Mutational analysis of a minibinder against an alpha/beta hydrolase

A methionine on a helical face of the target, an alpha/beta hydrolase family protein from Lachnospiraceae, marked one end of a strip of nonpolar side chains that ran toward an arginine and a lysine. A helical minibinder of 63 residues was modelled against this face. All structures and binding outcomes described here came from computational prediction, and none was measured.

Target sequence: MKSDKLAVVFPGMGYHSDKPLLYYAKKLARAHGYEVIEISYDFQIRAKDIMNDKEAKMEAFQHAVIETRKQLSKVNYEDYNDVVFIGKSIGTAVAAYFDKENGINARHIVFTPVPETFNHLRDNCGIVFHGTADPWCGTELVESKCKEFQLELFKVADANHSLETDDPIIDCRRLPEIVDKVNEMF

Starting binder sequence: NVENAEEAVEYSGVYALFVMHSDDPEARRKAAEFKRRLKRAVRAGASKEEIMKMYRELKASLR

Computed backbone of the complex, before any changes:
């Protein structure tokens, strides 16, 4: 099962790769013939416990980078004609950093970025999904950065950091549109 | 957990890069100097412990 296309999934701290956004993104990648690698972090702390602690968030990022390096250490990117990084929250920042640091030139699917993500993304490297009620990253910042870096932006009205609301029926009905948009990247 | 010198280099380098995106010019200068010092330390065969000490000194200087 050799593929010339690679997709790497970078989860959030509490948003695992089996949650809806990442679950469907990795299934779409597989349906398009991508080899899929799922990164897992070994955190002992939940995101909500460090939301307002800048030092703890920085240390979480540092550890996520080390774990990513270990789990991708044997990947030979020259074997692939197409590399897509699929990130969620802190995972979007890890993915962007890792891509730039290693000169991979991946395309990016950016689910609910954190402000730091934009420090590392390359121009015209993909699409950003943003919930307009997301407390981790304000809409004005996301709009400004996506314009600056020529990133496609898909906004989800009144959605939180998981692209969800308080109404699971609304959330379920929104997934097809989001999944259709993700499918365009493959 | 930083387990060896190579991990210490990346762990500390990530922090310095993050600081270089800050709004504080003095912090940015210290981070840039740290990255140069880190490169020299790696060439000299610095241990994990030496690199982590340099890292902790940088953090302390920015508080």
């Amino acid at each position: 099962m050799k593929s010339d296309k690679l997709a790497v999934v970078f989860p959030g701290m509490g948003y695992h790769s089996d949650k809806p956004l990442l679950y469907y993104a990795k299934k779409l990648a597989r349906a398009h013939g991508y080899e899929v690698i799922e990164i897992s972090y070994d955190f002992q702390i939940r995101a909500k416990d460090i939301m307002n602690d800048k030092e703890a968030k920085m240390e979480a990022f540092q550890h996520a980078v080390i774990e990513t390096r270990k789990q991708l250490s044997k990947v030979n990117y020259e074997d692939y004609n197409d590399v897509v990084f699929i990130g969620k929250s802190i995972g979007t920042a890890v993915a962007a950093y890792f891509d730039k640091e290693n000169g991979i030139n991946a395309r990016h699917i950016v689910f609910t970025p954190v402000p730091e993500t934009f420090n590392h993304l390359r121009d015209n490297c993909g699409i950003v999904f943003h919930g307009t009620a997301d407390p981790w990253c304000g809409t004005e910042l996301v709009e400004s950065k996506c314009k600056e870096f020529q990133l496609e932006l898909f906004k989800v009205a009144d959605a939180n950091h998981s692209l969800e609301t308080d109404d699971p029926i609304i959330d379920c009905r929104r997934l097809p549109e989001i999944v259709d948009k993700v499918n365009e990247m493959f | 957990n930083v387990e060896n010198a190579e991990e210490a280099v990346e762990y500390s380098g990530v922090y310095a890069l993050f600081v270089m995106h800050s709004d504080d010019p003095e912090a940015r200068r210290k981070a840039a100097e740290f990255k140069r010092r880190l490169k020299r330390a790696v060439r000299a065969g610095a241990s994990k412990e030496e690199i982590m000490k340099m890292y902790r000194e940088l953090k302390a200087s920015l508080r």

The binder's first helix lay along the strip, with Y11, V14, Y15, L17 and F18 facing it, while its E3, E7 and E10 paired with target R69 and K70. From the third helix, binder Y55 formed a hydrogen bond to target Q62 and binder K59 formed salt bridges to target E55 and E59. Each mutant was made from, and compared with, the best design up to that point, called the baseline. Mutated positions always refer to the binder.

1. Changing E to H at position 10 and F to Y at position 18 probably impaired binding. In the first helix, E10 had rested against target V65, I66 and R69 and formed a salt bridge with the arginine. Histidine touched only R69, through packing and a hydrogen bond, while Y18 kept target M58 but exchanged E116 for K54. Losing the charge pair was a plausible cause, although either mutation could have contributed. The starting design remained the baseline.

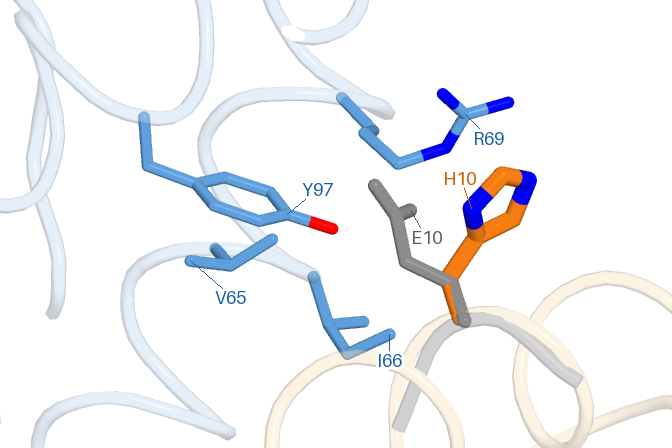
E to H at position 10 beside target V65, I66, R69 and Y97, with the old side chain in gray, the new one in orange and target residues in blue. In every panel, a dashed line is a polar contact in that particular model; the text follows the consensus of the predictions, so the two can differ.

2. Following N to Q at position 1, Y to K at position 11, F to W at position 18 and K to Q at position 59, the target was predicted to be bound far worse than by the baseline. No reliable pose emerged. Lysine removed the ring that had covered target Q62 and I66, tryptophan added bulk beside target M58, and Q59 lacked the charge for the former salt bridges. N1 had only grazed the target. The cause could not be isolated, and the mutant was discarded.

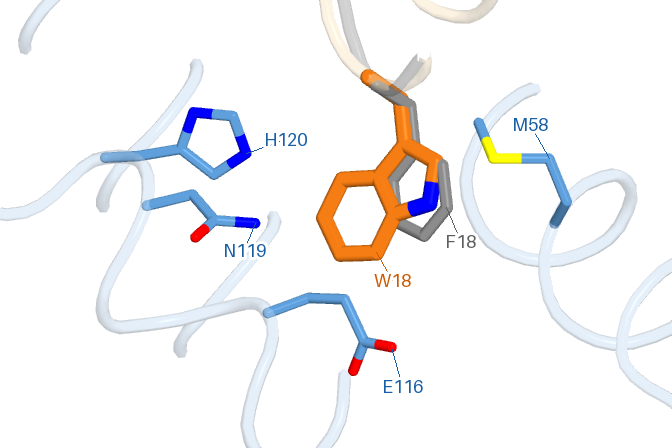
F to W at position 18, superimposed on the baseline pose, near target M58, E116, N119 and H120.

3. For the binder carrying F to L at position 18 and Y to N at position 55, the computed association was strongly disfavored relative to the baseline. The model could not place this binder with confidence. Leucine offered target M58 and E116 less surface than the ring had, and asparagine was probably too short to reproduce the hydrogen bond from binder Y55 to target Q62. Neither mutation was kept.

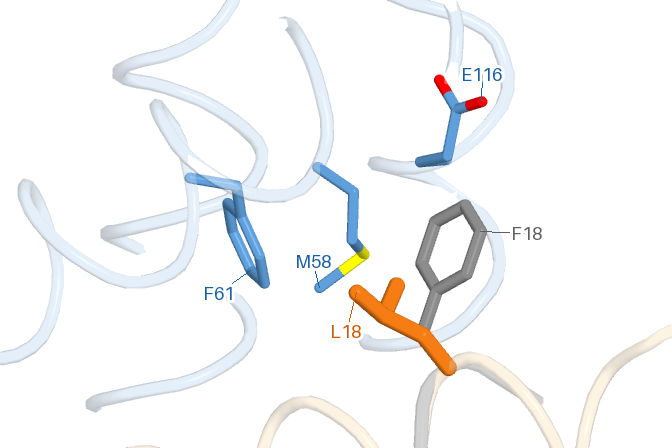
F to L at position 18, overlaid on the baseline pose, with target M58, F61 and E116.

4. When F to Y at position 18 was introduced alone, predicted binding improved. Tyrosine lay against target M58 and E116 just as phenylalanine had, so the contacts did not explain the gain. Its hydroxyl may have suited the polar edge of the site while its ring preserved the methionine contact. The result also pointed to H10 as the likely liability in mutant 1. This mutant became the baseline.

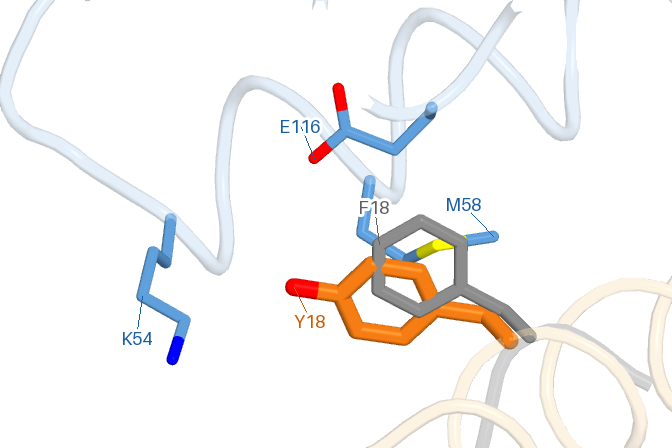
F to Y at position 18 among target K54, M58 and E116.

5. Judged against the baseline, E to D at position 6, E to Q at position 10, Y to W at position 11 and Y to P at position 55 conferred greatly diminished binding in the model. No dependable pose was found. E6 had made no steady contact, but Q10 gave up the charge that paired with target R69, and W11 enlarged a ring already fitted against target Q62, H63 and I66. Proline removed the hydrogen bond from position 55 and may have distorted the third helix. The baseline stood.

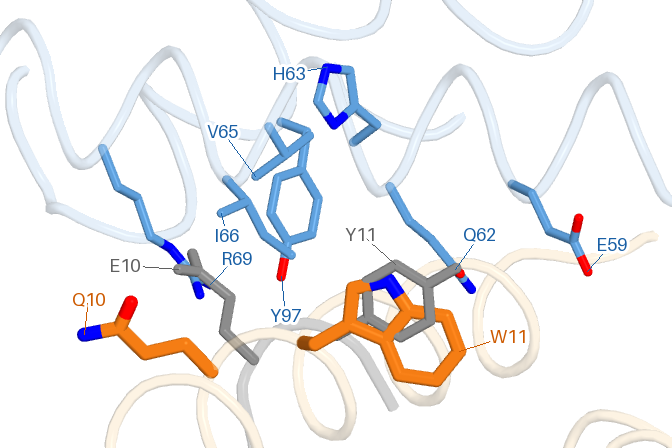
Y to W at position 11 and E to Q at position 10, with target Q62, H63, V65, I66 and R69.

6. Changing Y to F at position 11 and H to N at position 21 probably impaired binding severely. F11 retained the packing on target Q62, H63 and I66 and the backbone hydrogen bond with Q62, but lost the hydrogen bond to H63. H21 had leaned on target N119, which the smaller asparagine scarcely reached. Binder Y15 also lost contact with target M58. The two mutations could not be separated, and both were dropped.

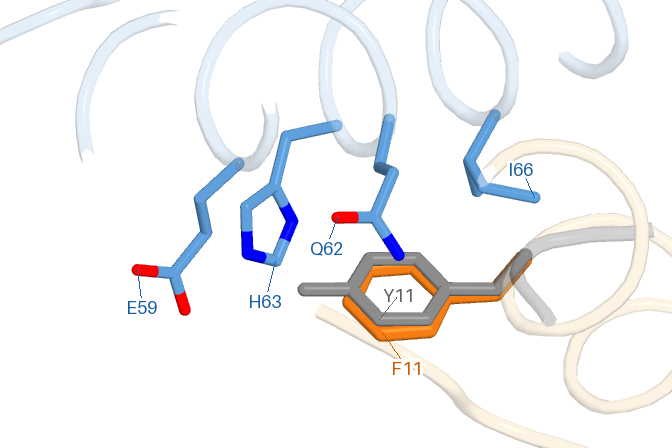
Y to F at position 11 facing target E59, Q62, H63 and I66.

7. Following L to M at position 17, the target was expected to be bound worse than by the baseline. Leucine in the first helix had touched target Y97 and H120, whereas methionine touched only Y97; binder Y18 gained a contact with target K54. These shifts did not establish a cause, but a long, flexible side chain may have fitted here less well than a compact, branched one. Leucine was retained.

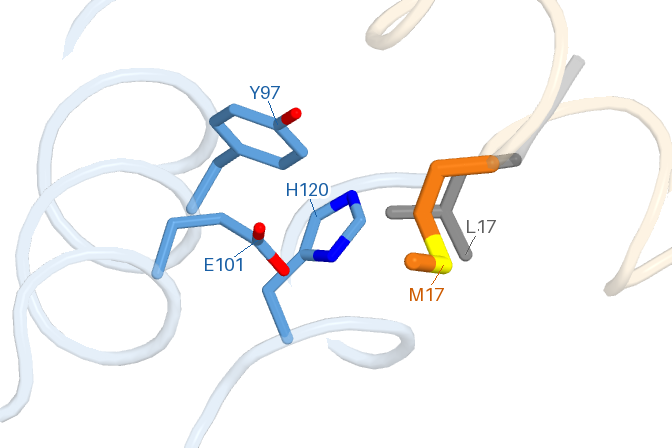
L to M at position 17 near target Y97, E101 and H120.

8. For the binder carrying N to S at position 1, E to D at position 7, Y to F at position 11 and L to V at position 17, the predicted association was favored over the baseline. D7 kept the contact with target I66 and paired with both R69 and K70, where glutamate had paired only with K70. S1 remained peripheral, F11 kept its packing, and V17 touched target Y97 but not H120. Elsewhere, binder H21 gained a hydrogen bond to the backbone of target N119, and binder K59 lost its salt bridge to target E59.

The added charge pair may have helped, though no single mutation could be credited. Evidently neither the hydroxyl at position 11 nor the H120 contact was indispensable, which cast suspicion on N21 in mutant 6. All four mutations entered the baseline.

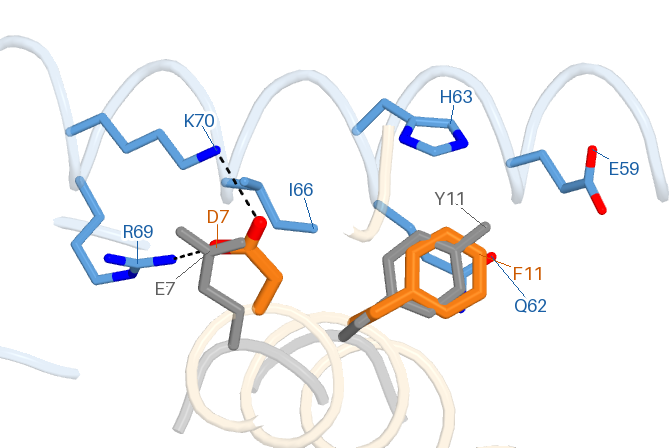
Y to F at position 11 and E to D at position 7, with target Q62, H63, I66, R69 and K70.

9. When E to D at position 10 and Y to V at position 15 were introduced, modelled binding declined sharply. The binder had no convincing pose. Aspartate preserved the charge but may have been too short to lie across target V65 and I66 and still reach R69. Valine removed the ring that had met target M58, and it is also less favorable in a helix. The baseline was unchanged.

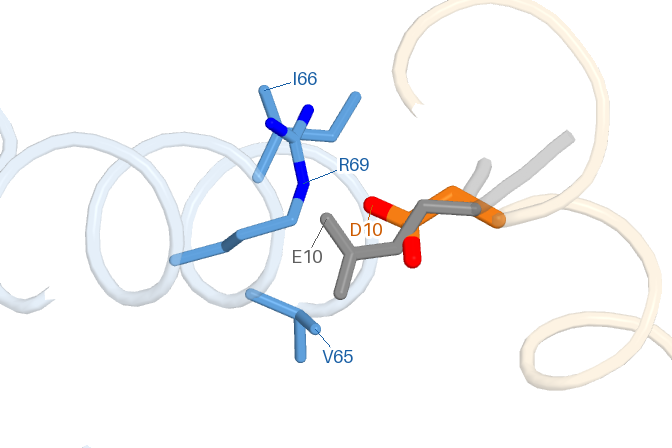
E to D at position 10, placed on the baseline pose, beside target V65, I66 and R69.

10. Judged against the baseline, D to K at position 7 and R to K at position 63 conferred much weaker predicted binding. D7 had engaged target I66, R69 and K70, but K7 made no steady contact, and binder E3 and E6 lost their salt bridges as well. New contacts from binder F11, V14 and Y18 did not compensate. Since binder R63 had only brushed target E55, repulsion between K7 and the target's basic pair was the likelier explanation. The mutant was set aside.

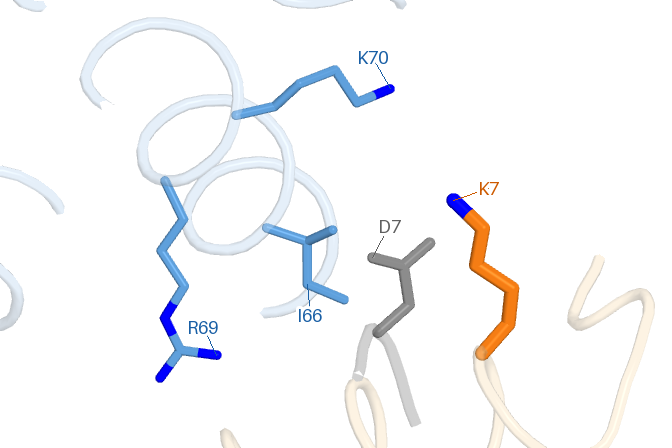
D to K at position 7 opposite target I66, R69 and K70.

11. Changing V to F at position 14 probably caused a large loss of binding. Valine had sat in the middle of the interface among target F61, Q62, V65 and Y97. Phenylalanine kept these neighbors and added target M58 and a backbone hydrogen bond with Y97. More extensive contact thus did not mean a better fit, and the ring was presumably too large for the helix to seat properly. Valine stayed.

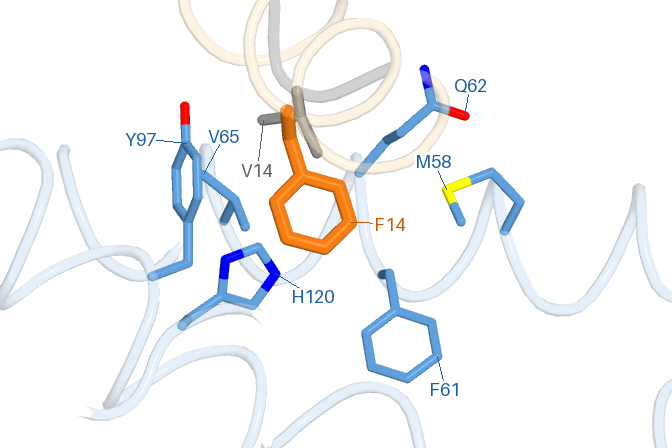
V to F at position 14 surrounded by target M58, F61, Q62, V65 and Y97.

12. Following E to D at position 6, F to Q at position 11, V to D at position 14 and V to H at position 17, the target was predicted to be bound far worse than by the baseline. No pose could be trusted. Three nonpolar side chains that had faced the strip became polar, and the acid that had paired with target R69 from position 6 was shortened. Burying D14 against target F61 and V65 would be especially costly, although its effect was not isolated. None of the mutations was carried forward.

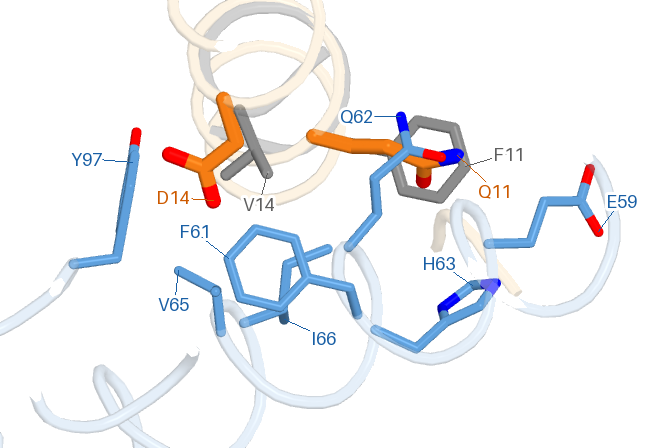
V to D at position 14 and F to Q at position 11, laid onto the baseline pose, with target F61, Q62, V65, I66 and Y97.

13. For the binder carrying E to P at position 6 and F to L at position 11, the computed association was disfavored relative to the baseline. Proline gave up the salt bridge to target R69, and leucine kept target Q62 and I66 but no longer reached H63. Binder Y15 lost target M58, while binder V14 gained a backbone hydrogen bond with target Y97 and binder K35 paired with target E101. The lost charge, the smaller side chain or proline's strain on the first helix could each have mattered. The baseline was kept.

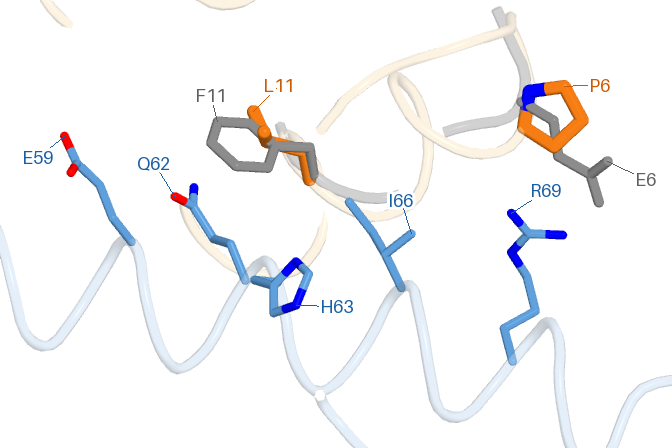
F to L at position 11 and E to P at position 6, near target Q62, H63, I66 and R69.

14. When E to L at position 6, E to K at position 10, F to D at position 11 and R to E at position 63 were introduced, predicted binding declined steeply. The model found no credible placement. Two acidic partners of target R69 were removed, one in exchange for a like charge, and a carboxylate replaced the ring over target I66. Binder R63 had contributed little contact, so the first-helix mutations were the likelier causes. The mutant was discarded.

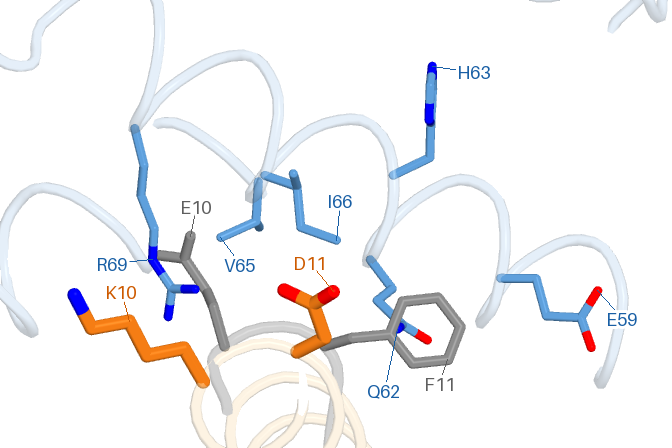
F to D at position 11 and E to K at position 10, with target Q62, H63, V65, I66 and R69.

15. Judged against the baseline, G to K at position 13 and V to A at position 42 conferred improved binding in the model. Glycine had hardly touched target Y97, whereas lysine reached out to form a salt bridge with target E101. Replacing glycine may also have steadied the first helix. Binder E10 no longer packed against target R69 but kept its salt bridge. Position 42, in the second helix, made no steady contact before or after, so K13 was the more plausible, though unproven, source of the gain. Both mutations joined the baseline.

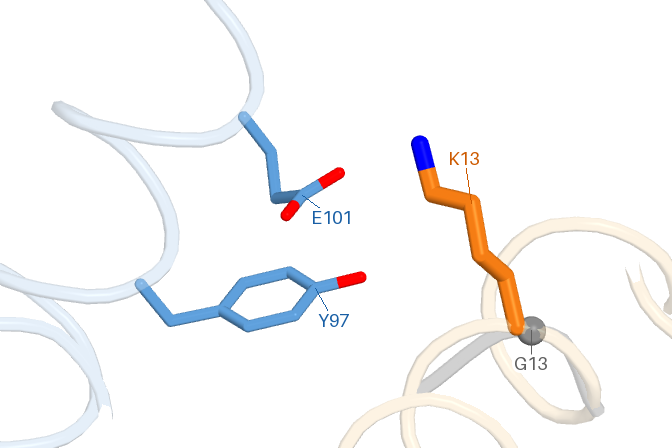
G to K at position 13 beside target Y97 and E101.

16. Changing V to T at position 2 and Y to I at position 15 probably impaired binding greatly. No well-defined pose was obtained. V2, in the terminal loop, had only skimmed target H63 and I66, while Y15 had rested on target M58. As in mutant 9, a beta-branched residue had replaced this ring, which suggested that the tyrosine mattered for packing or for the helix itself. Neither mutation was adopted.

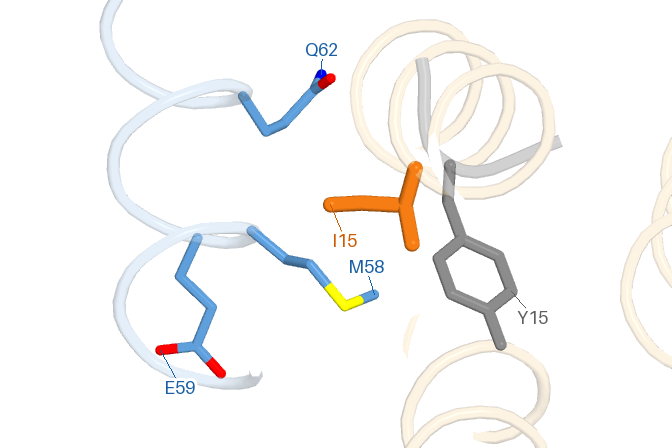
Y to I at position 15 near target M58, E59 and Q62.

17. Following S to P at position 1, E to W at position 3, E to S at position 6 and K to H at position 59, the target was expected to be bound worse than by the baseline. P1 lost the backbone hydrogen bond that S1 had by then made with target H63, and W3 gave up the salt bridge to target K70. S6 and H59 made hydrogen bonds in place of salt bridges to target R69 and E55, respectively. Binder E10 also lost its salt bridge to R69, although it gained packing there and a hydrogen bond to target Y97. The weakened charge pairing probably outweighed such gains, and the baseline stood.

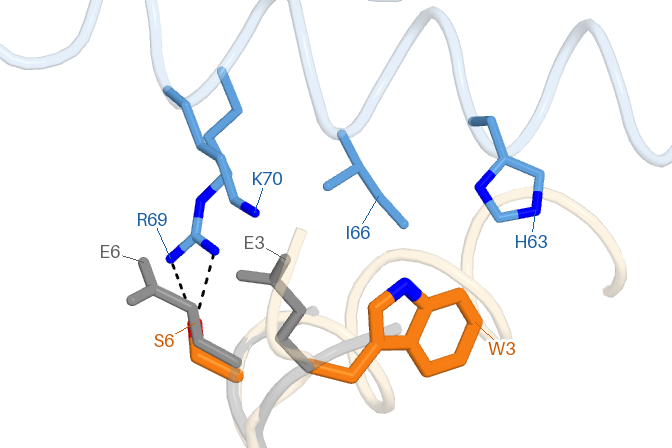
E to W at position 3 and E to S at position 6, with target H63, I66, R69 and K70.

18. For the binder carrying S to L at position 1, E to D at position 6, F to Q at position 11 and H to Y at position 21, the predicted association was disfavored relative to the baseline. L1 traded a hydrogen bond for packing on target H63, and D6 fell short of a salt bridge with target R69. Q11 held target Q62 but left H63 and I66, and binder Y18 lost target E116. Y21 reproduced the histidine's contacts with target N119, so the losses at positions 6 and 11 seemed the likelier causes. The mutant was not kept.

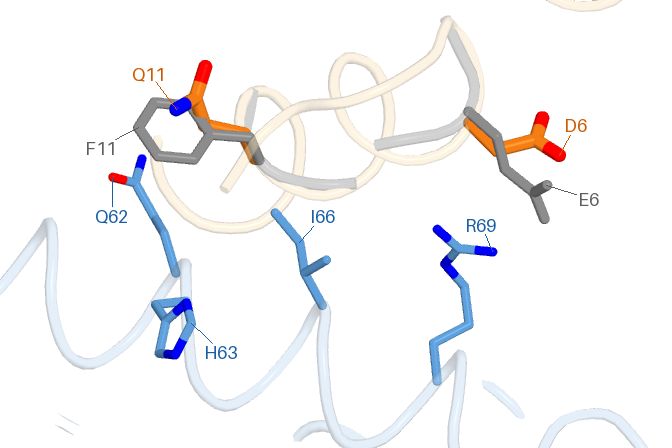
F to Q at position 11 and E to D at position 6, facing target Q62, H63, I66 and R69.

The best design was mutant 15, which combined S1, D7, F11, K13, V17, Y18 and A42. It had a confidently modelled interface and was predicted to bind far better than the starting design.

Final binder sequence: SVENAEDAVEFSKVYAVYVMHSDDPEARRKAAEFKRRLKRAARAGASKEEIMKMYRELKASLR

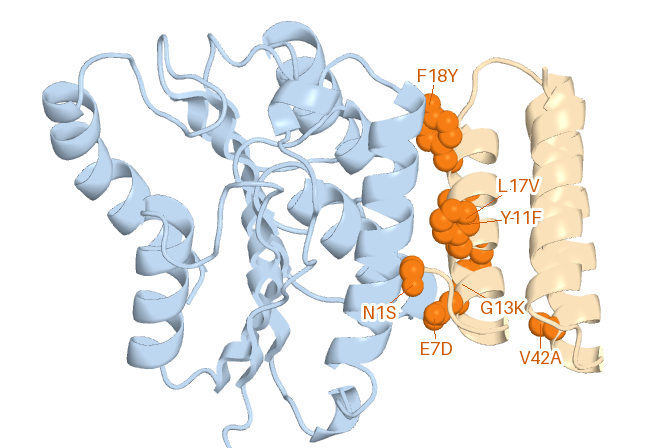
The final complex, with the target in pale blue, the binder in pale orange and side chains that differ from the start as orange spheres.

The predictions favored a first helix with a closely fitted nonpolar face. Binder position 14 suited a small valine among target F61, Q62, V65 and Y97, and position 17 a branched aliphatic residue against Y97. Aromatic rings were favored at position 11, over target Q62, H63 and I66, and at positions 15 and 18 against target M58, with tyrosine preferred to phenylalanine at 18.

Around this core, the predictions favored complementary charge: acids at binder positions 3, 6, 7 and 10 for target R69 and K70, with glutamate's reach at 6 and 10, and lysines at 13 and 59 for target E101 and E55. A ring at position 21 met target N119, and binder Y55 supplied a hydrogen bond to target Q62. Most of these preferences were inferred from combined mutations, and only positions 14, 17 and 18 were tested singly. The predictions argued against bulk at position 14, methionine at 17, beta-branched residues at 15, polar or charged replacements in the core, proline within the helices, and positive charge facing target R69 and K70.